User: The target is a DUF2383 domain-containing protein from Cytophagales.

Target sequence: MEAKATQALVNELIETLKDGQKGYAEAMTDVEDAQLKDTFKKYAAQRASYITELEDQMFKLDLKPDEESSITGTVHRAWINLKGALTSKDNKSILSECERGEDYAKTAYQTALKAQDLPGTLKTVIEKQYQGVQEAHNNIRAMRDSAK

Starting binder: QKLVIALLIEIMKGMKSLDVDKVKEVYKELRAEIKDNLKKEADDNFKELIEAVEAAKKMEENGDDDEDKRGEIWATIELYFRRIAKVVAKSAAQ

Computed backbone of the complex, before any changes:
């Protein structure tokens, strides 16, 4: 696999993880329930840990992190605003938005793992993180389904 | 670069409204602004994007209420849209 393609793939996952970390941090401040706060804190920490693991892989592979561009940032913000403008602040709605973020993360990891000839150590890290993302998705959905 | 950002936003509106023809039409305009060496990468991502938008439209037309399928389709739409936006950003930086 070409180094530029590997670099783009890992940077896409790091971006996904950073978005998820921010999403859980925001959700944590939006809920009153202590158990939900603890869950969101746990998943924000999980995302931070996964970012560090991928950054270590980039360093070992001599890959370059992305620089933020004004075009991408502007479009990303517009996308978030279209999705977030209708979100209510009750627990079920907050959990539903977290699940949508987990759907995105799952899709990003699935797509990354379809790549041919990923470096073996990197592939192993991504596979492990994918399992953690799937577990987080399932737990968030279960909590949403139990919420009022 | 104002034109390119406006075109990306128009594609996003087309995706939200599930207007497949609008998405294709605006992508044709956006593609003309992408440097030649990046057109294949953009086209590969657009193929996946438009297939997912078509799947979302078909799911809506059929009244399919499979929550997992809907979540996967919309996540796929967002993923490939953001990939196209990154190709556009790369083109603008050349």
């Amino acid at each position: 696999m070409e180094a530029k393609a590997t670099q783009a793939l890992v940077n896409e996952l790091i971006e996904t993880l950073k978005d998820g970390q921010k999403g859980y941090a925001e959700a944590m401040t939006d809920v009153e329930d202590a158990q939900l706060k603890d869950t969101f804190k746990k998943y924000a920490a999980q995302r931070a840990s996964y970012i560090t693991e991928l950054e270590d892989q980039m360093f070992k592979l001599d890959l370059k992190p992305d620089e933020e561009s004004s075009i991408t940032g502007t479009v990303h913000r517009a996308w978030i605003n279209l999705k977030g403008a209708l979100t209510s602040k009750d627990n079920k709605s907050i959990l539903s938005e977290c699940e949508r973020g987990e759907d995105y993360a799952k899709t990003a990891y699935q797509t990354a793992l379809k790549a041919q000839d990923l470096p073996g150590t990197l592939k192993t890290v991504i596979e492990k993180q994918y399992q953690g993302v799937q577990e987080a998705h399932n737990n968030i959905r279960a909590m949403r389904d139990s919420a009022k | 670069q104002k034109l390119v950002i406006a075109l990306l936003i128009e594609i996003m509106k087309g995706m939200k409204s599930l207007d497949v023809d609008k998405v294709k039409e605006v992508y044709k305009e956006l593609r003309a602004e992408i440097k030649d060496n990046l057109k294949k990468e953009a086209d590969d991502n657009f193929k996946e994007l438009i297939e997912a938008v078509e799947a979302a439209k078909k799911m809506e037309e059929n009244g399919d209420d499979d929550e997992d399928k809907r979540g996967e389709i919309w996540a796929t739409i967002e993923l490939y849209f953001r990939r196209i936006a990154k190709v556009v950003a790369k083109s603008a930086a050349q």

All structures and outcomes here are computational predictions, judged at the binding interface rather than measured. What does K16D + F81Y + A85G do to the binder?

Model: Predicted affinity is higher, so this candidate becomes the template, the design that further changes build on. Tyr81 keeps phenylalanine's packing against target Val75 and Trp79, while Asp16 and Gly85 make little contact. Binder Leu8 shifts from target Val75 to Ala78, Trp79 and Leu82. No single change can be credited.

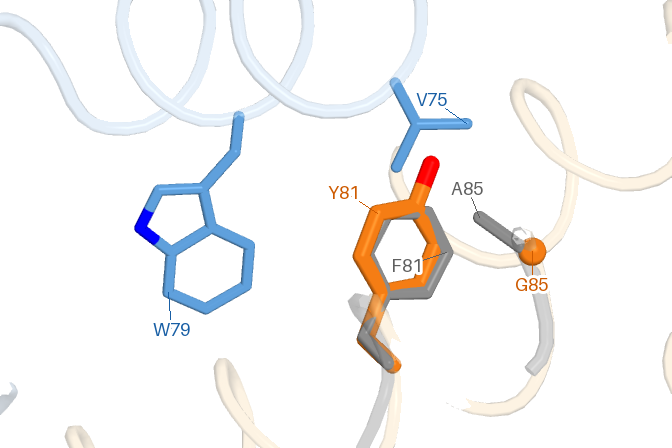
F81Y and A85G, with old side chains in gray, new in orange, and target Val75 and Trp79 in blue. These views use one predicted model apiece and draw its polar contacts as dashes; some don't hold up in repeat predictions, and the text doesn't count them.

User: What about W74D?

Model: It is predicted to be tolerated, with no gain, so the template stays. Trp74 lies against target Trp79 and Lys83, whereas aspartate only grazes Trp79. The binder's large ring seems dispensable here.

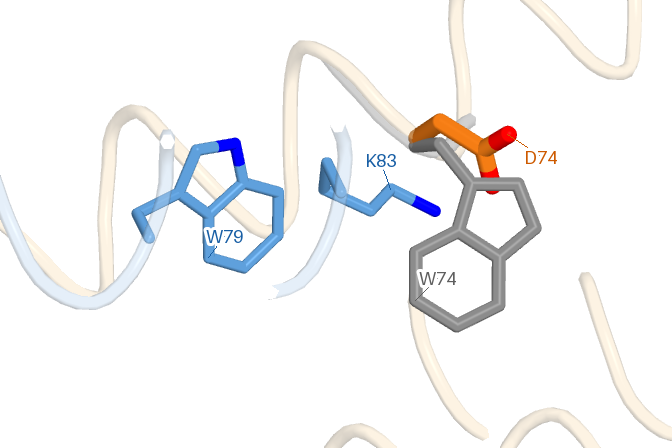
W74D beside target Trp79 and Lys83.

User: And A89H?

Model: Predicted binding is unchanged, and the template keeps Ala89. Both residues rest on target Ile71, so the larger ring apparently adds little.

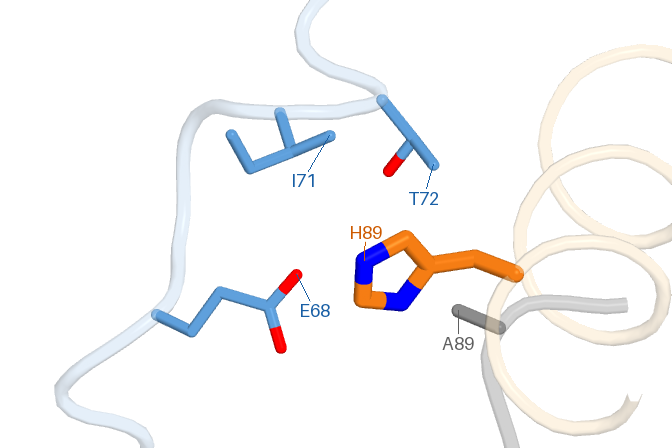
A89H with target Glu68, Ile71 and Thr72.

User: How does K86Q fare?

Model: The change is predicted to be tolerated, but is not kept. Lys86's salt bridge to target Glu15 gives way to a glancing contact with Thr72. That bridge may be expendable, or offset by new packing of binder Ile5 and Val88 against target Ile71.

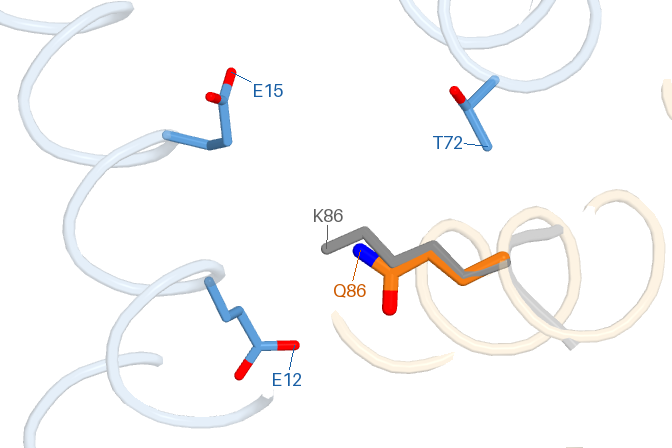
K86Q near target Glu12, Glu15 and Thr72.

User: What happens with L8P + W74L + L79Q?

Model: Predicted binding is sharply reduced, and the template stays. No reliable bound arrangement emerges. In the template, Leu8 meets target Ala78, Trp79 and Leu82, and Leu79 sits among target Glu12, Tyr104, Ala108 and Thr111. Proline may disrupt the binder's first helix, and polar glutamine may suit leucine's niche poorly, but neither effect is isolated.

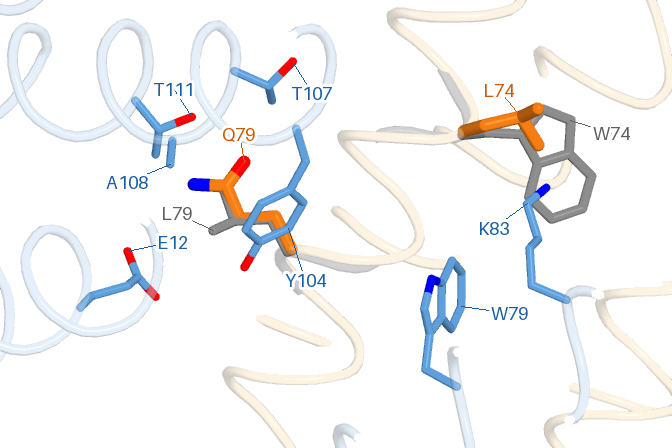
L79Q and W74L laid onto the template's pose, with target Trp79, Lys83, Tyr104 and Ala108.

User: And E78I + Y81W + R83Y?

Model: This candidate is predicted to impair binding severely and is dropped. The binder shifts, Ile78 lacks glutamate's hydrogen bond to target Trp79, and Trp81 loses tyrosine's hold on target Val75 and Trp79. Tyr83 still touches target Glu12 but cannot form arginine's salt bridge. Any of these losses could matter.

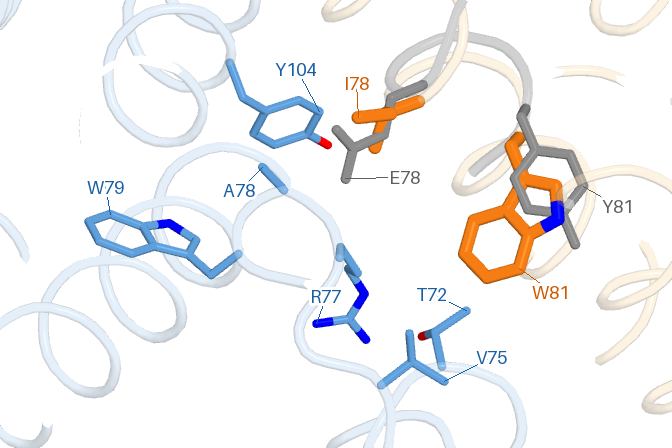
E78I and Y81W with target Val75, Trp79 and Tyr104.

User: What does E78G + Y80F + R83M give?

Model: Predicted affinity is far lower, leaving the template in place. The binder cannot be placed with confidence. Tyr80 only brushes target Thr111, so likelier causes are the loss of Glu78's hydrogen bond to target Trp79 and of Arg83's charge opposite target Glu12.

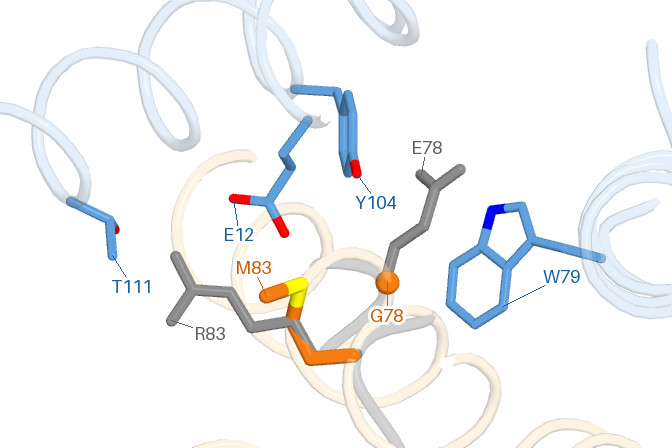
E78G and R83M overlaid on the template's pose, with target Glu12, Trp79, Tyr104 and Thr111.

User: How about I9V + L79F + A89M?

Model: Predicted binding is reduced, so none is kept. Phe79 retains leucine's partners and adds target Thr107, but Met89 loses target Ile71 and Val9 has no stable contact. Binder Gln1 and Leu8 also lose packing. The bulkier residues may unsettle the fit.

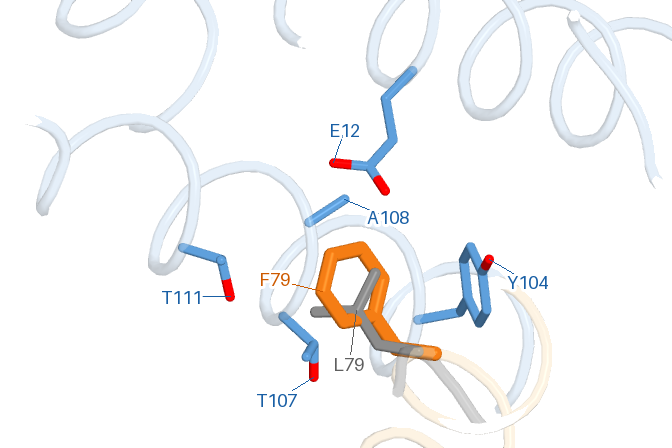
L79F among target Glu12, Tyr104, Thr107, Ala108 and Thr111.

User: And L8Q + I9V + R83E?

Model: The combination is predicted to be very damaging and is discarded. With no dependable pose, the causes are inferred: Glu83 would face the like charge of target Glu12, and Gln8 would bring a polar group to the target's hydrophobic Ala78, Trp79 and Leu82.

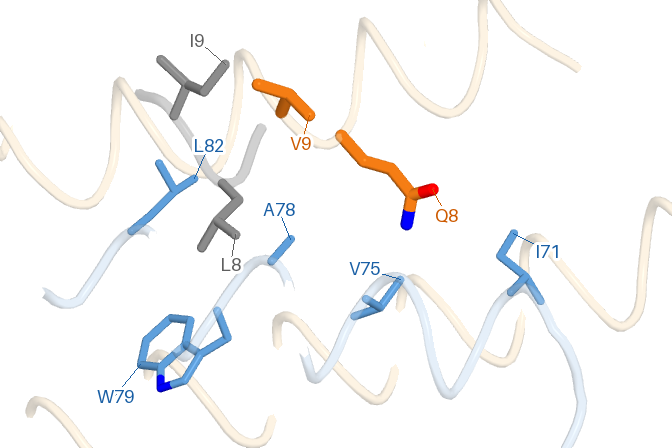
L8Q and I9V laid onto the template's pose, with target Val75, Ala78, Trp79 and Leu82.

User: What does R83K do?

Model: Predicted affinity is much lower, so Arg83 stays. Lysine keeps the salt bridge to target Glu12 but loses arginine's packing against it, and binder Leu79 loses target Glu12 and Ala108. Positive charge alone appears insufficient; arginine's longer reach and flat guanidinium group may help seat this region.

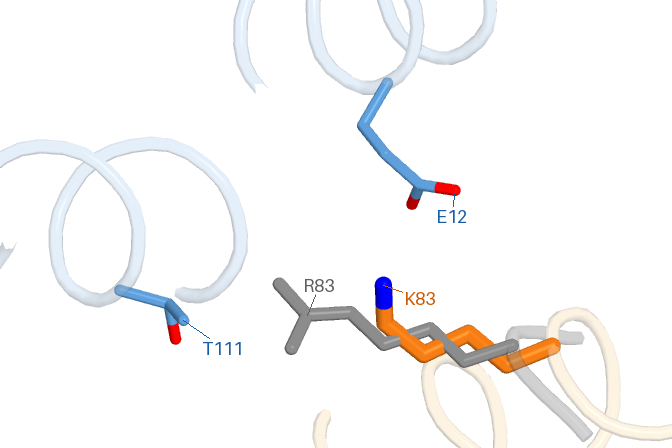
R83K with target Glu12 and Thr111.

User: What about E72L?

Model: It is predicted to diminish binding greatly and is not adopted. Glu72 only skims target Thr107 and Gln110, yet the leucine candidate has no reliable pose. The contacts do not explain this.

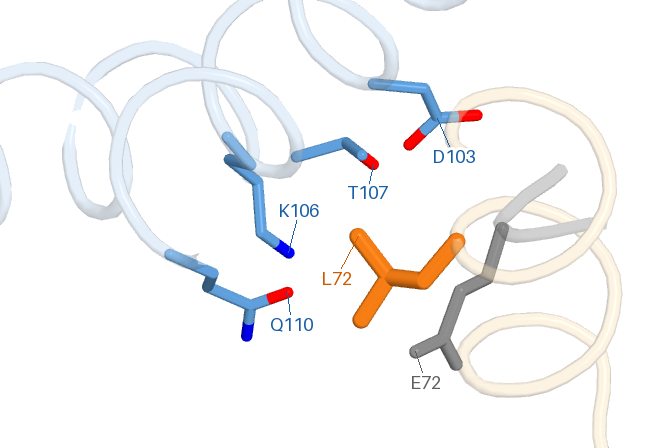
E72L near target Asp103, Lys106, Thr107 and Gln110.

User: How does Q1N + V4I + L79M compare?

Model: Predicted affinity is lower, and the template holds. Ile4 keeps valine's contact with target Val75, but the shorter Asn1 loses target Ile71. Met79 retains target Tyr104 and Thr111 while losing Glu12 and Ala108, hinting that branched leucine fits better, though the changes are not separated.

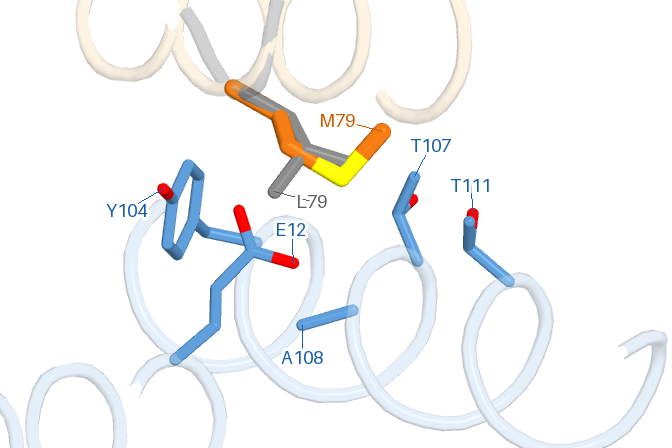
L79M among target Glu12, Tyr104, Thr107, Ala108 and Thr111.

User: And A89V?

Model: This change is predicted to boost binding and enters the template. Valine, like alanine, rests on target Ile71, now joined by binder Ile5 and Val88, while binder Leu8 moves back to target Val75. A compact hydrophobic group may fit this patch well. The rearrangement alone is an incomplete explanation, since K86Q produces it without a gain.

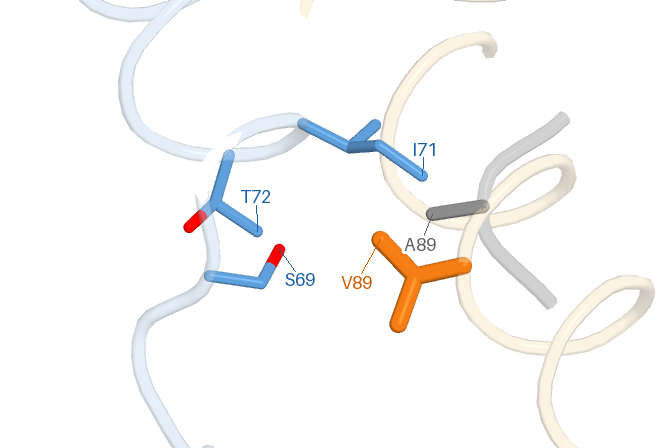
A89V beside target Ser69, Ile71 and Thr72.

User: What comes of E78V + R83N + K86Y?

Model: Predicted binding is greatly reduced, so the template stays. The binder's placement becomes uncertain. The changes remove Glu78's hydrogen bond, which in this template reaches the backbone of target Ala78, and the salt bridges to target Glu12 and Glu15. Given R83K, losing arginine could be enough.

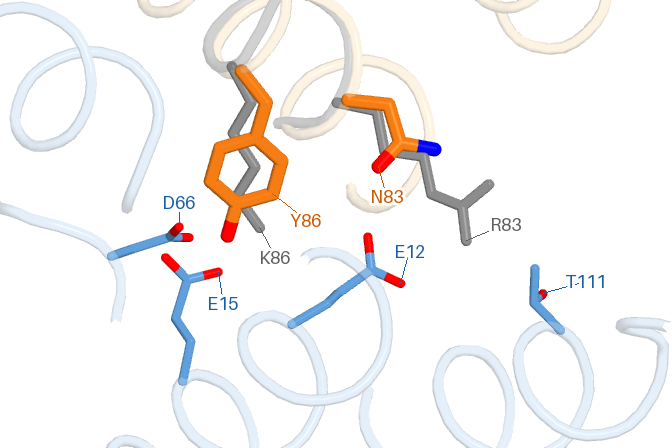
K86Y and R83N with target Glu12, Glu15, Asp66 and Thr111.

User: How about I9K?

Model: Predicted binding is about the same, and Ile9 remains. Either side chain leans on target Thr74, with lysine's hydrocarbon stem perhaps standing in for isoleucine.

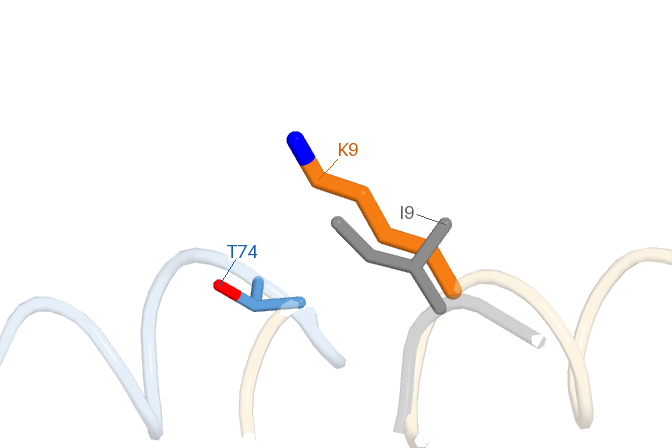
I9K beside target Thr74.

User: What does Q1D + G14L + E72S + V89A do?

Model: Together they are predicted to improve binding, making this candidate the template. Asp1 still meets target Ile71, Ala89 now only grazes it, and Ser72 skims target Thr107. New packing joins binder Ile9 to target Ala78, Tyr81 to target Trp79, and Arg82 to target Glu15. Leu14 has no stable target contact but may steady the first helix better than glycine. Which change helps is unresolved.

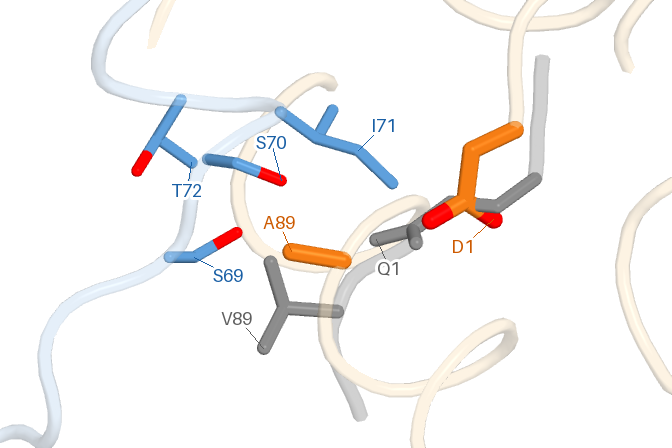
V89A and Q1D with target Ser69, Ser70, Ile71 and Thr72.

User: And D1V + Y80D + R83H + K86H?

Model: This set is predicted to be highly damaging and is not kept. No trustworthy pose results. Histidine, shorter and mostly neutral, is unlikely to preserve the salt bridges from Arg83 and Lys86 to target Glu12 and Glu15, though the other changes may contribute.

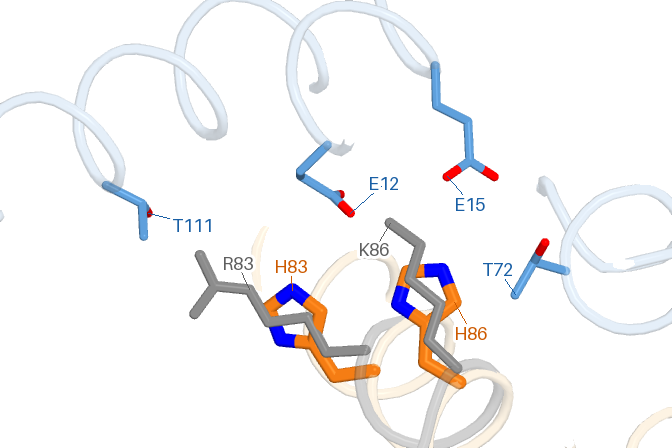
K86H and R83H near target Glu12, Glu15, Thr72 and Thr111.

User: Which design is best overall, and what does this target want?

Model: The best carries Q1D + G14L + K16D + E72S + F81Y + A85G, and its predicted affinity is far higher than the starting binder's.

Final binder: DKLVIALLIEIMKLMDSLDVDKVKEVYKELRAEIKDNLKKEADDNFKELIEAVEAAKKMEENGDDDEDKRGSIWATIELYYRRIGKVVAKSAAQ

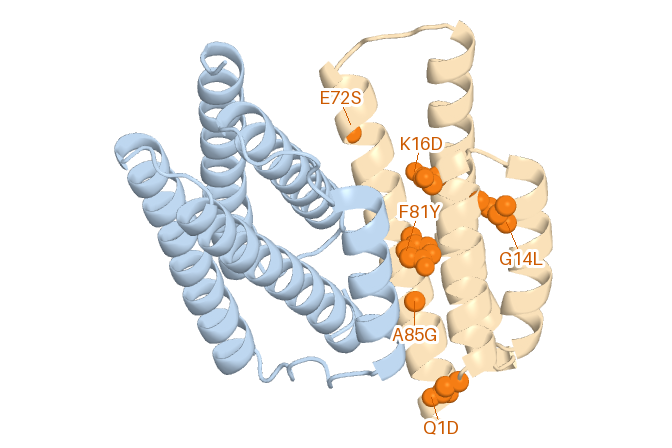
The final complex, with the target pale blue, the binder pale orange, and side chains that differ from the start as orange spheres.

The predictions favor a fourth helix that matches the target's charges. The clearest need is arginine at binder position 83, against target Glu12. Binder Arg82 pairs with target Glu15 and Asp19, and binder Glu67 and Asp68 with target Arg144 and Arg141, though these positions are never varied.

They also favor close packing: Leu79 against target Tyr104 and Ala108, Tyr81 against target Val75 and Trp79, and Glu78 hydrogen bonding to that tryptophan, although this evidence comes from combined changes. The binder's hydrophobic Ile5, Leu8 and Met12 cover the target's strip from Ile71 to Leu82. Binder positions 9, 74 and 86 are more forgiving, and small alanine or valine suits 89.

The predictions argue against replacing binder Arg83, even with lysine, and against leucine at 72, where polar glutamate and serine are accommodated. Less certainly, they disfavor replacing binder Glu78 or Leu79, or putting proline or glutamine at position 8.